Client: The target is a DUF6950 family protein from Sphingomonas; the sequence may be one domain of it.
Target: MTALGEFLRNAALDRSPWNCSTMPADWCMSLGFPDFAAQWRGIVDPAECEAAPAEAGGLAILWARGIADGLDEATAPFMPGDIGVISLYGFEGGGIYTGDKWALRRPRGVVCSQIPDSAIIAAWRPWAR
Starting nanobody, numbered sequentially along the chain: QVQLVESGGGSVQAGGSLRLSCAASGVIGRIERMGWFRQAPGKQREFVAAINWDDGRTYYADSVKGRFTITRDNAKNTMYLQMDSLKPEDTAVYYCNALIEEEEGIYYEYWGQGTQVTVSS

Here is the predicted structure of the unmutated complex.
Amino acid sequence: MTALGEFLRNAALDRSPWNCSTMPADWCMSLGFPDFAAQWRGIVDPAECEAAPAEAGGLAILWARGIADGLDEATAPFMPGDIGVISLYGFEGGGIYTGDKWALRRPRGVVCSQIPDSAIIAAWRPWAR
Amino acid sequence: QVQLVESGGGSVQAGGSLRLSCAASGVIGRIERMGWFRQAPGKQREFVAAINWDDGRTYYADSVKGRFTITRDNAKNTMYLQMDSLKPEDTAVYYCNALIEEEEGIYYEYWGQGTQVTVSS
């Protein structure tokens, strides 16, 4: 079982408050990086969750601000452990690339979905430095 | 080895009806939700309808509300899409989609290969 696989299994059972940035941020922290979502990780009220990305100009811009220079940017082809912002079917969400699918946090657990590269509007690679 | 197999596509005149089926085989986990998406030539794939497997709650795109009805047969792991009052704008390849829990709290999304629906004016 890979480190990413173990992380996702634990995340799927975690009952802590969450938003669409918290799981990817926790993944980066598990690799030794600062919490890029520190300024908004506490926003778990549905109404407030929509406001923070909108005020920033979108989820990708919000992440870019929190990450600043702390992670290298990534583009396709993605590698397992990359984090990214997905825009598809009118939804935005944060995810982690598993090597085949993207894992996203949902109310009932973790969803792994095949996502076309074109729907990944921003991505970063939290390699151990 | 989950496989989703669509059937029931074909050609009809405007105002006609078709019934699509999607059977899920190889399901080891629990089906959370199944649904239909469609893609017309030169357009992006779009949501049509979905049904929650446990409680049977349904969801529809505005463009099909009142004309399409999604149902399920839990015993056969099969869902159906009854398409009435069909319009030329409904012409597309229709894809079956399923969300299946394979490990506690981990859900996987699966797609069928699609079935063609053509509505002539």
């Amino acid at each position: 079982m890979t480190a990413l696989g173990e992380f996702l299994r634990n995340a799927a059972l975690d009952r802590s408050p969450w938003n669409c940035s918290t799981m990817p941020a926790d993944w980066c922290m598990s690799l030794g990086f600062p919490d890029f979502a520190a300024q908004w990780r506490g926003i778990v009220d549905p109404a407030e969750c929509e406001a923070a990305p909108a005020e920033a100009g979108g989820l990708a811009i919000l992440w870019a601000r929190g990450i600043a220079d702390g992670l290298d940017e990534a583009t396709a082809p993605f590698m397992p452990g990359d984090i990214g912002v997905i825009s598809l079917y009118g939804f935005e969400g944060g995810g982690i690339y598993t090597g085949d699918k993207w894992a996203l946090r949902r109310p009932r657990g973790v969803v792994c979905s095949q996502i076309p590269d074109s729907a990944i509007i921003a991505a970063w690679r939290p390699w151990a430095r | 080895q989950v496989q989703l197999v669509e059937s029931g596509g074909g050609s009809v005149q405007a105002g006609g009806s078709l019934r699509l089926s999607c059977a899920a085989s190889g399901v080891i986990g629990r089906i959370e939700r199944m649904g239909w998406f469609r893609q017309a030539p030169g357009k992006q794939r779009e949501f049509v309808a979905a049904i929650n497997w446990d409680d049977g709650r349904t969801y529809y795109a505005d463009s099909v509300k009142g004309r399409f009805t999604i149902t399920r047969d839990n015993a056969k792991n099969t869902m159906y899409l009854q398409m009435d009052s069909l319009k030329p704008e409904d012409t597309a390849v229709y894809y079956c989609n399923a969300l299946i829990e394979e490990e506690e709290g981990i859900y996987y999304e699966y797609w069928g290969q699609g079935t063609q629906v053509t509505v002539s004016s």
Every structure and every effect we discuss is computed; nothing here rests on a binding measurement.

Client: The first mutant carries Glu32Val in CDR1 plus Gly105Ser and Ile106Val in CDR3. Glu32 forms a salt bridge with target Arg108, Gly105 pairs backbone to backbone with target Val110, and Ile106 rests against target Arg9 and Ala12. Does this set improve binding, or is it a liability?

Consultant: Neither; it's predicted to be neutral, so the starting sequence remains the working design. Val32 loses the salt bridge. Ser105 keeps the backbone bond and gains contact with Ala12, while Val106 makes only light contacts. Gains and losses may offset each other, but the set can't be separated.

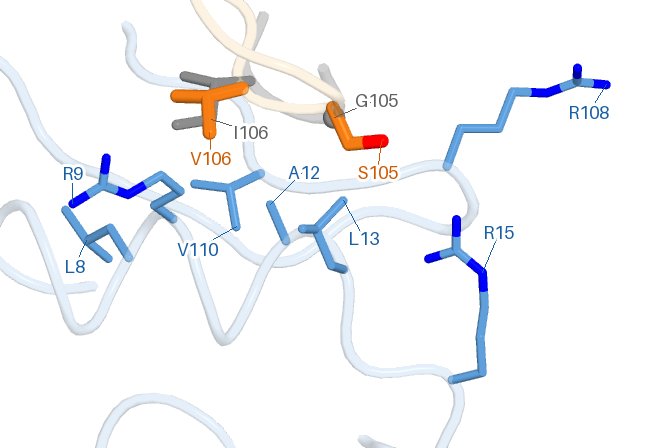
Gly105Ser and Ile106Val, with old side chains gray, new ones orange and target residues, including Arg9, Ala12 and Val110, blue. Throughout, dashed lines are the polar contacts of just the one model drawn; the text counts only contacts that most of the models share.

Client: Next is a single substitution in CDR3, Glu104Pro. Glu104 lies against target Leu13. Is binding to the target preserved, improved, or reduced?

Consultant: Improved, by prediction, and Glu104Pro enters the working design. The contacts don't explain it: Pro104 only grazes Ala12 and Leu13, and elsewhere Glu32 loses its salt bridge and Tyr107 its packing on Arg108. One inference is that an uncharged residue sits more comfortably beside greasy Leu13 than glutamate does.

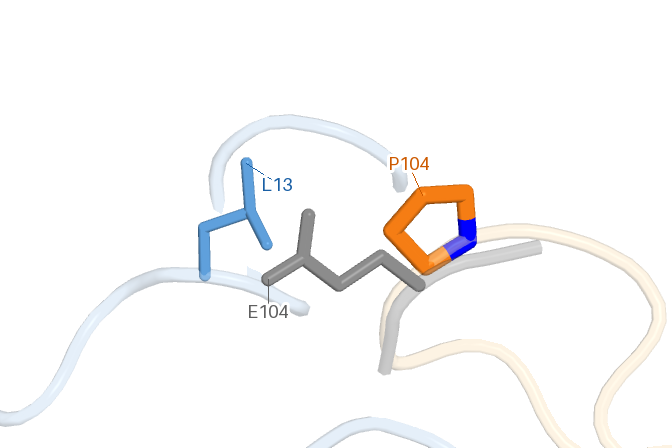
Glu104Pro beside target Leu13.

Client: Then Ile106Ser, alone. Ile106 still packs against target Arg9 and Ala12. Is the effect on affinity positive, negative, or null?

Consultant: Negative, in the model; the working design stays as it is. Ser106 has only slight contact with Ala12 and Val110, although Tyr107 regains its packing on Arg108. Since this is the only substitution, the loss belongs to it. Serine is probably too small and polar to replace isoleucine's hydrophobic contact.

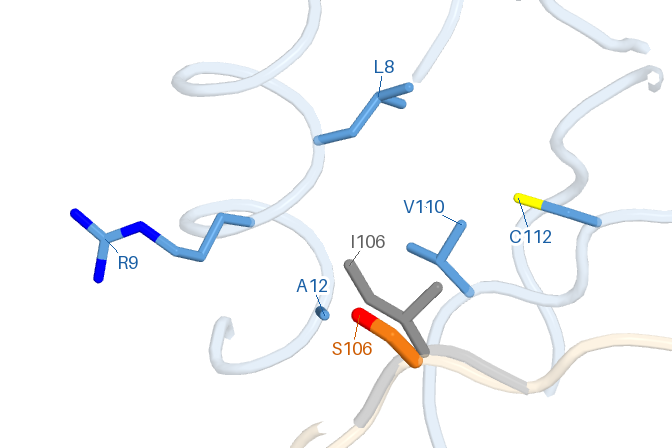
Ile106Ser among target residues Leu8, Arg9, Ala12, Val110 and Cys112.

Client: This mutant has four substitutions: Thr58Ala in CDR2, and Gly105Leu, Tyr107Asp and Glu109Asp in CDR3. Thr58 touches nothing on the target. Gly105 has its backbone bond to Val110. Tyr107 packs on target Arg106 and Val111 and makes backbone bonds to Val110 and Cys112. Glu109 bonds through its backbone to Cys112, and also hydrogen-bonds to and packs on Ser113. Improvement or liability?

Consultant: Neither; the prediction is neutral, and nothing is carried forward. Leu105 adds packing on Ala12 and Leu13. Asp107 swaps aromatic packing for a salt bridge with Arg106, and Asp109 keeps its earlier contacts while adding hydrogen bonds to Lys101 and Gln114. All the backbone pairing survives. The new contacts may simply balance the lost tyrosine packing.

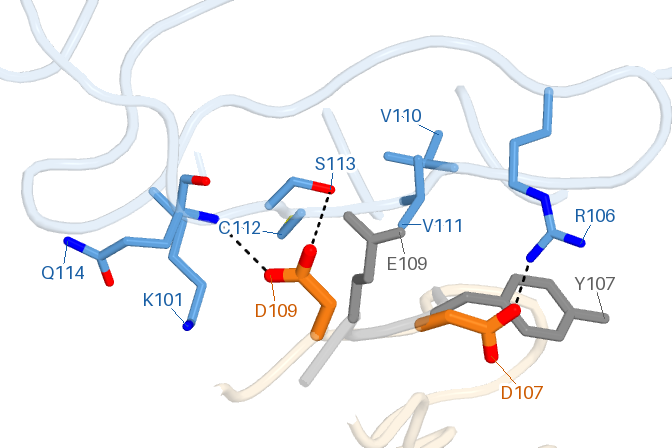
Tyr107Asp and Glu109Asp near target residues Lys101, Arg106, Val111 and Ser113.

Client: Now Glu32Asp on its own. In the current working design, Glu32 has no steady contact with the target. Is binding preserved, improved, or reduced?

Consultant: Preserved, according to the prediction, and the working design keeps Glu32. Asp32 has no steady contact either. The charge is the same and only the length differs, so a null result is unsurprising.

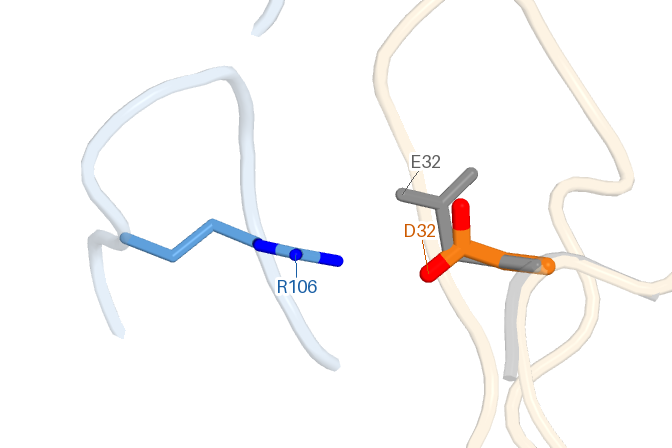
Glu32Asp, with target Arg106.

Client: Glu32Asp returns, now with Asn52Met and Asp54Glu in CDR2 and Gly105Lys in CDR3. Of the four original residues, only Gly105 touches the target, through its backbone bond to Val110. Is the effect on affinity positive, negative, or null?

Consultant: Positive, by prediction, and all four substitutions join the working design. Asp32 now forms a salt bridge with Arg108, and Lys105 packs on Ala12 and Leu13 while keeping its backbone bond. Met52 merely brushes Arg108, and Glu54 touches nothing. Nearby, Glu103 packs on Arg9, Tyr107 packs on Arg108, and Gln44 replaces Arg45 against Tyr89. Glu32Asp alone was neutral, so the gain needs something more, perhaps the long side chain of Lys105 covering Ala12 and Leu13.

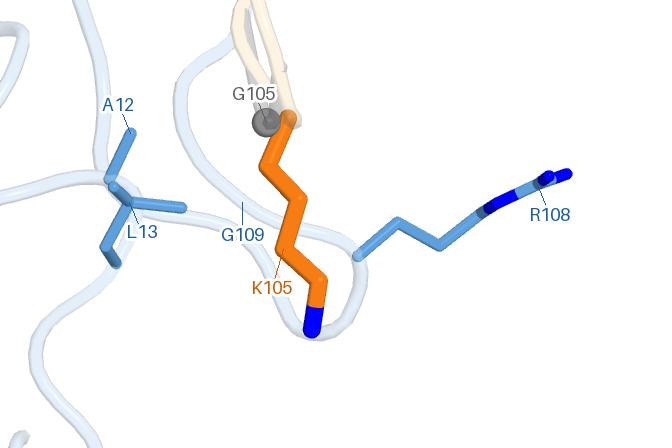
Gly105Lys near target residues Ala12, Leu13, Arg108 and Gly109.

Client: Next come Arg30Gly and Asp32Asn in CDR1, with Leu99Gln and Tyr107Val in CDR3. Arg30 sits close to target Arg108, like charge facing like, while Asp32 bridges to that same arginine. Leu99 lightly touches Val111. Tyr107 packs on Arg108 and Val111 and holds its two backbone bonds. Does this mutant improve binding, or is it a liability?

Consultant: It's a liability, and a large one by prediction, so the working design is unchanged. Gly30, Asn32 and Gln99 have no steady target contact, and Val107 keeps only the backbone bonds. Ile106 gains contact with Val110, but Gln44 loses Tyr89. The likeliest reason is that Arg108 loses both its charge partner and its aromatic neighbor, though the shares can't be divided.

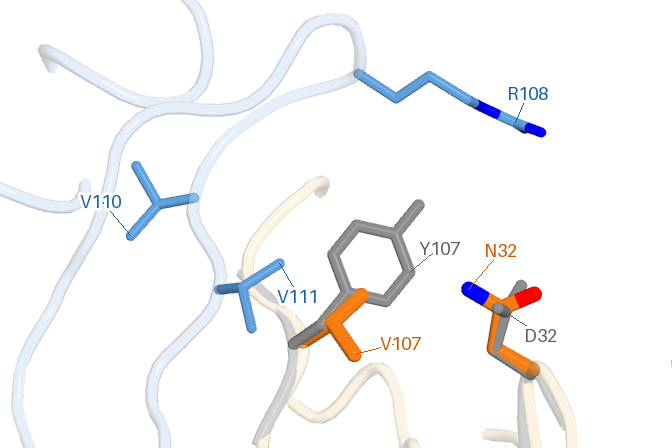
Tyr107Val and Asp32Asn near target residues Arg108, Val110 and Val111.

Client: Four CDR3 substitutions now: Lys105Gly, Ile106Val, Tyr107Asp and Glu109Asp. Lys105 packs on Ala12 and Leu13, Ile106 on Leu8, Arg9 and Ala12, and Tyr107 on Arg108 and Val111. Glu109 packs on and hydrogen-bonds to Ser113. The backbones of 105, 107 and 109 all bond to the target. Is binding preserved, improved, or reduced?

Consultant: Reduced, and heavily, in the prediction; the working design stands. Asp107 forms salt bridges with Arg106 and Arg108, and Asp109 forms one with Lys101. The backbone bonds persist. But Gly105 has no side chain to pack, Val106 makes only light contacts, and Gln44 loses Tyr89. It seems the added charge pairs don't repay the lost packing.

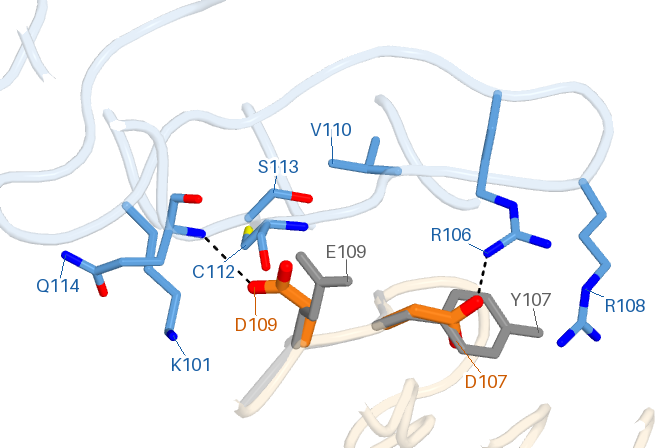
Tyr107Asp and Glu109Asp near target residues Lys101, Arg106, Arg108 and Ser113.

Client: This one combines Arg30Thr and Arg33Lys in CDR1 with Tyr107Phe in CDR3. Arg30 still sits near the like-charged Arg108, and Arg33 has no steady contact. Tyr107 packs on Arg108 and Val111 and makes its backbone bonds. Positive, negative, or null for affinity?

Consultant: Positive, by prediction, and all three substitutions are carried forward. Thr30 and Lys33 make no steady contact. Phe107 keeps its packing on Arg108 and both backbone bonds, but not the contact with Val111. Relief of the repulsion between Arg30 and Arg108 is a plausible reason, though no mutant isolates it.

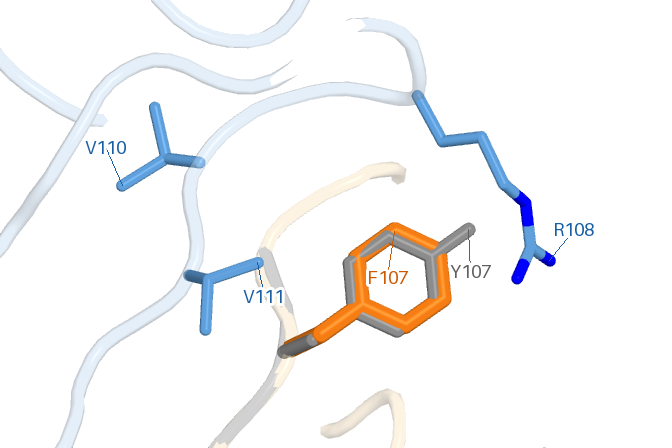
Tyr107Phe near target residues Arg108, Val110 and Val111.

Client: Next, Asp32Leu in CDR1 with Leu99Val, Phe107Lys and Tyr108Ile in CDR3. Asp32 bridges to Arg108, Leu99 grazes Val111, Phe107 packs on Arg108, and Tyr108 packs on target Lys101 and Cys112. Does the set improve binding, or is it a liability?

Consultant: A liability, with a large predicted loss; the working design doesn't change. Leu32 and Val99 have no steady contact. Lys107 hydrogen-bonds to the backbone of Arg108, packs on Val111 and keeps its own backbone bonds, and Ile108 still packs on Lys101 and Cys112. A probable cause is charge: an acid is removed and a lysine added beside Arg108.

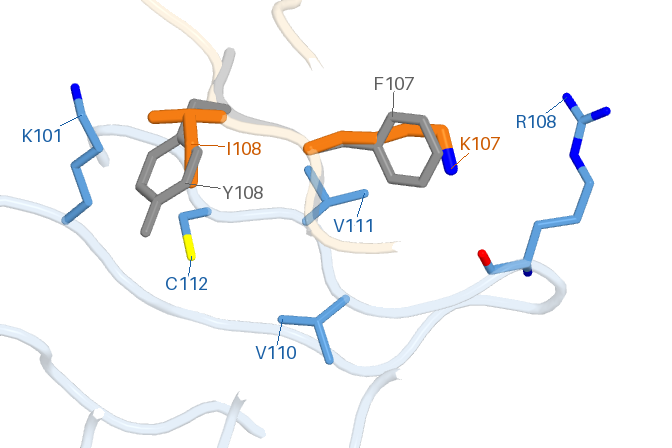
Phe107Lys and Tyr108Ile near target residues Lys101, Arg108, Val111 and Cys112.

Client: Three CDR3 substitutions follow: Ile106Tyr, Tyr108Leu and Glu109Asn. Ile106 packs on Arg9 and Ala12, Tyr108 on Lys101 and Cys112. Glu109 packs on and hydrogen-bonds to Ser113, with backbone bonds to Lys101 and Cys112. Is binding preserved, improved, or reduced?

Consultant: Reduced, by a wide margin in the prediction, so nothing is kept. The whole modelled pose shifts. Tyr106 packs on Arg9, Val110 and Cys112 but leaves Ala12; Leu108 loses Lys101; and Asn109 loses the hydrogen bond to Ser113 while its backbone bonds remain. Tyrosine's bulk at 106 may help displace the loop, but the set can't be untangled.

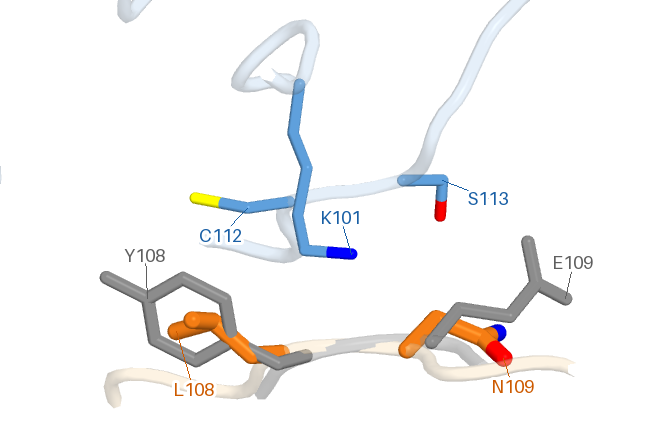
Glu109Asn and Tyr108Leu near target residues Lys101, Cys112 and Ser113.

Client: Now Leu99Ile, Phe107Thr and Tyr108Lys, again all in CDR3. Leu99 grazes Val111, Phe107 packs on Arg108 and has its backbone bonds, and Tyr108 packs on Lys101 and Cys112. Is the effect on affinity positive, negative, or null?

Consultant: Negative, and strongly so by prediction; the working design holds. The model can't place this mutant reliably on the target, so there are no new contacts to interpret. A reasonable inference is that losing two aromatic side chains, one of them to a lysine facing Lys101, removes much of what anchors the loop.

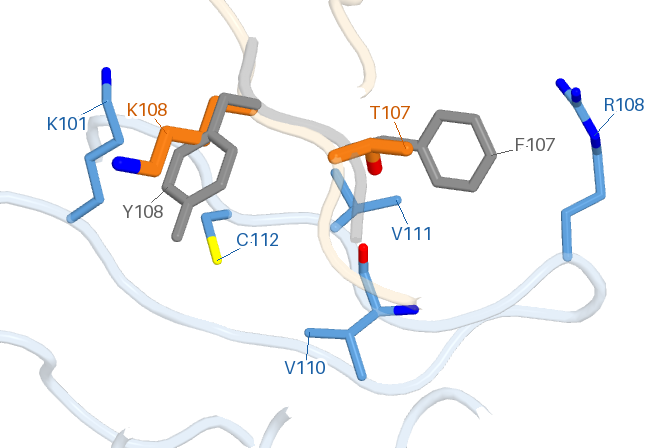
Phe107Thr and Tyr108Lys, laid onto the earlier design's pose, near target residues Lys101, Arg108 and Cys112.

Client: The next mutant has Glu103Tyr, Ile106Leu, Phe107Met and Glu109Val in CDR3. Glu103 packs on and bridges to target Arg9, Ile106 packs on Arg9 and Ala12, and Phe107 packs on Arg108. Glu109 has its side-chain bond to Ser113 and its backbone bonds. Improvement or liability?

Consultant: Neither; it's predicted neutral, and the working design remains. Tyr103 trades the salt bridge for a hydrogen bond to Arg9. Leu106 reaches Leu8, Arg9 and Val110, and Met107 covers Arg108, Gly109 and Val111. Val109 loses the side-chain bond but still packs on Ser113, and the backbone bonds survive. Sizeable hydrophobic side chains probably preserve enough packing to offset the lost polar contacts.

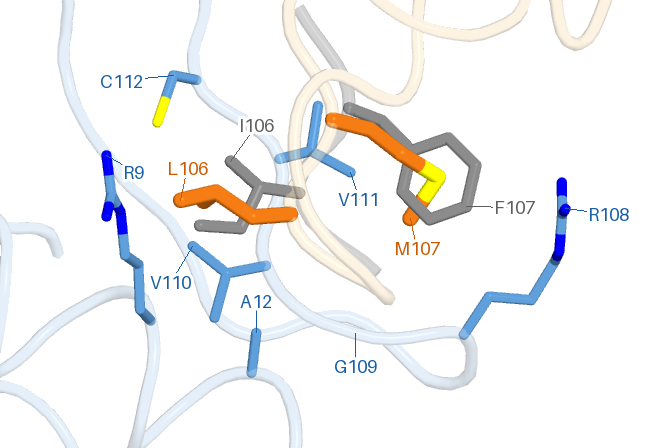
Phe107Met and Ile106Leu near target residues Arg9, Ala12, Arg108 and Val111.

Client: Then Asp32Glu in CDR1, Arg57Ser in CDR2, and Lys105Gly and Phe107Tyr in CDR3. Asp32 bridges to Arg108, Arg57 touches nothing, Lys105 packs on Ala12 and Leu13, and Phe107 packs on Arg108. Is binding preserved, improved, or reduced?

Consultant: Reduced, by prediction, and the working design is unaltered. Glu32 makes no steady contact, and neither does Ser57. Gly105 keeps only its backbone bond, and Tyr107 packs on Arg106 and Val111 instead of Arg108. Lost side-chain contact at 32 and 105 is the likely reason, without a way to rank the two.

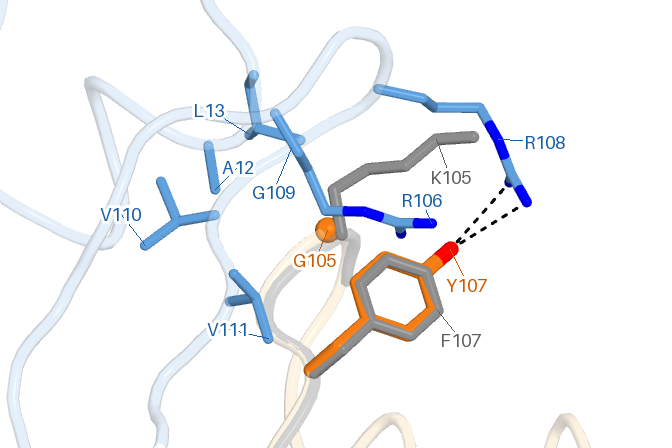
Phe107Tyr and Lys105Gly near target residues Ala12, Leu13, Arg106 and Arg108.

Client: Phe107Gln comes alone. Phe107 packs on Arg108 and bonds through its backbone to Val110 and Cys112. Positive, negative, or null for affinity?

Consultant: Negative, in the prediction, so Phe107 stays. Gln107 hydrogen-bonds to Arg108 and keeps the backbone bonds, and Ile106 gains contact with Leu8. With nothing else changed, the result suggests that a polar side chain is a poor exchange for the aromatic ring over Arg108.

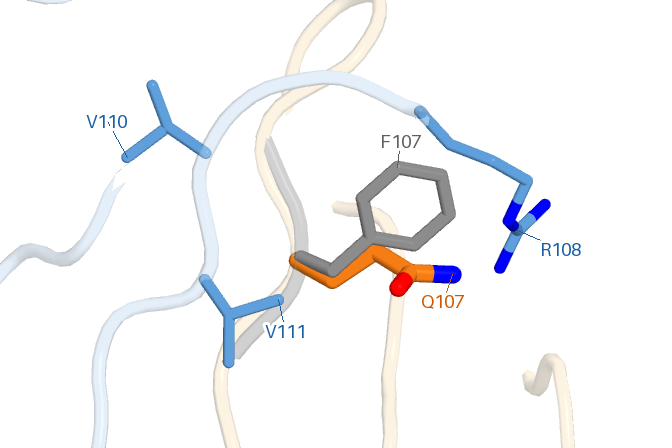
Phe107Gln near target residues Arg108, Val110 and Val111.

Client: And Lys105Tyr, also alone. Lys105 packs on Ala12 and Leu13 and has its backbone bond to Val110. Does it improve binding, or is it a liability?

Consultant: It's a liability, by prediction, and Lys105 stays. Tyr105 keeps those contacts and adds Arg108, yet Asp32 loses its salt bridge and Phe107 its packing, both on that arginine. The bulky ring probably competes with them for Arg108.

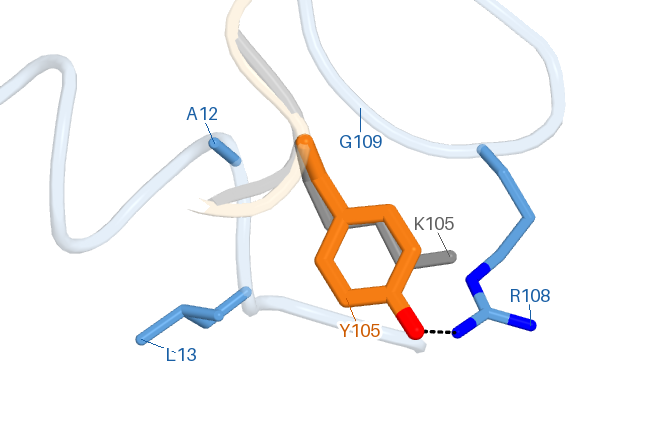
Lys105Tyr near target residues Ala12, Leu13, Arg108 and Gly109.

Client: Which design stands at the end?

Consultant: The one with Arg30Thr, Glu32Asp, Arg33Lys, Asn52Met, Asp54Glu, Glu104Pro, Gly105Lys and Tyr107Phe. It's predicted to be far better than the start, though confidence in its modelled interface is only moderate.
Final design: QVQLVESGGGSVQAGGSLRLSCAASGVIGTIDKMGWFRQAPGKQREFVAAIMWEDGRTYYADSVKGRFTITRDNAKNTMYLQMDSLKPEDTAVYYCNALIEEEPKIFYEYWGQGTQVTVSS

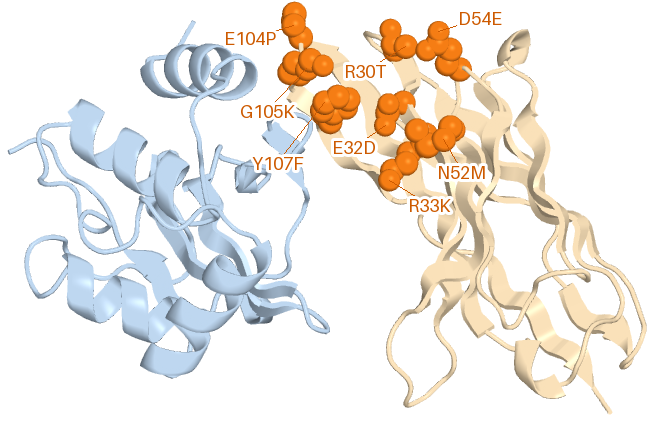
The whole final complex, target pale blue and binder pale orange, with side chains that differ from the start as orange spheres.

Client: So what does this target want from a binder?

Consultant: The predictions favor a CDR3 that pairs with the Val110–Cys112 strand through the backbones of 105, 107 and 109. That pairing also survives in poor mutants, so side chains must do the rest.

At 107, they favor phenylalanine over Arg108. Glutamine alone is worse; methionine is tolerated within a neutral set, while valine, threonine and lysine appear only in sets that lose heavily. At 106, a mid-sized hydrophobic residue suits Arg9 and Ala12: serine alone is worse, and leucine passes in a neutral set. At 105, lysine covers Ala12 and Leu13; tyrosine alone is worse, and both sets that return to glycine lose. Proline at 104 helps by itself.

Aspartate at 32 is favored when it reaches Arg108, though its value is never isolated. Glu103 suits Arg9, but tyrosine is tolerated there in a neutral set. Tyr108 is worth keeping against Lys101 and Cys112, since every set replacing it loses heavily, again without isolating it. Position 109 looks more forgiving: aspartate and valine each appear in a neutral set.

Above all, avoid placing positive charge near Arg108, and don't expect new polar contacts to make up for lost packing.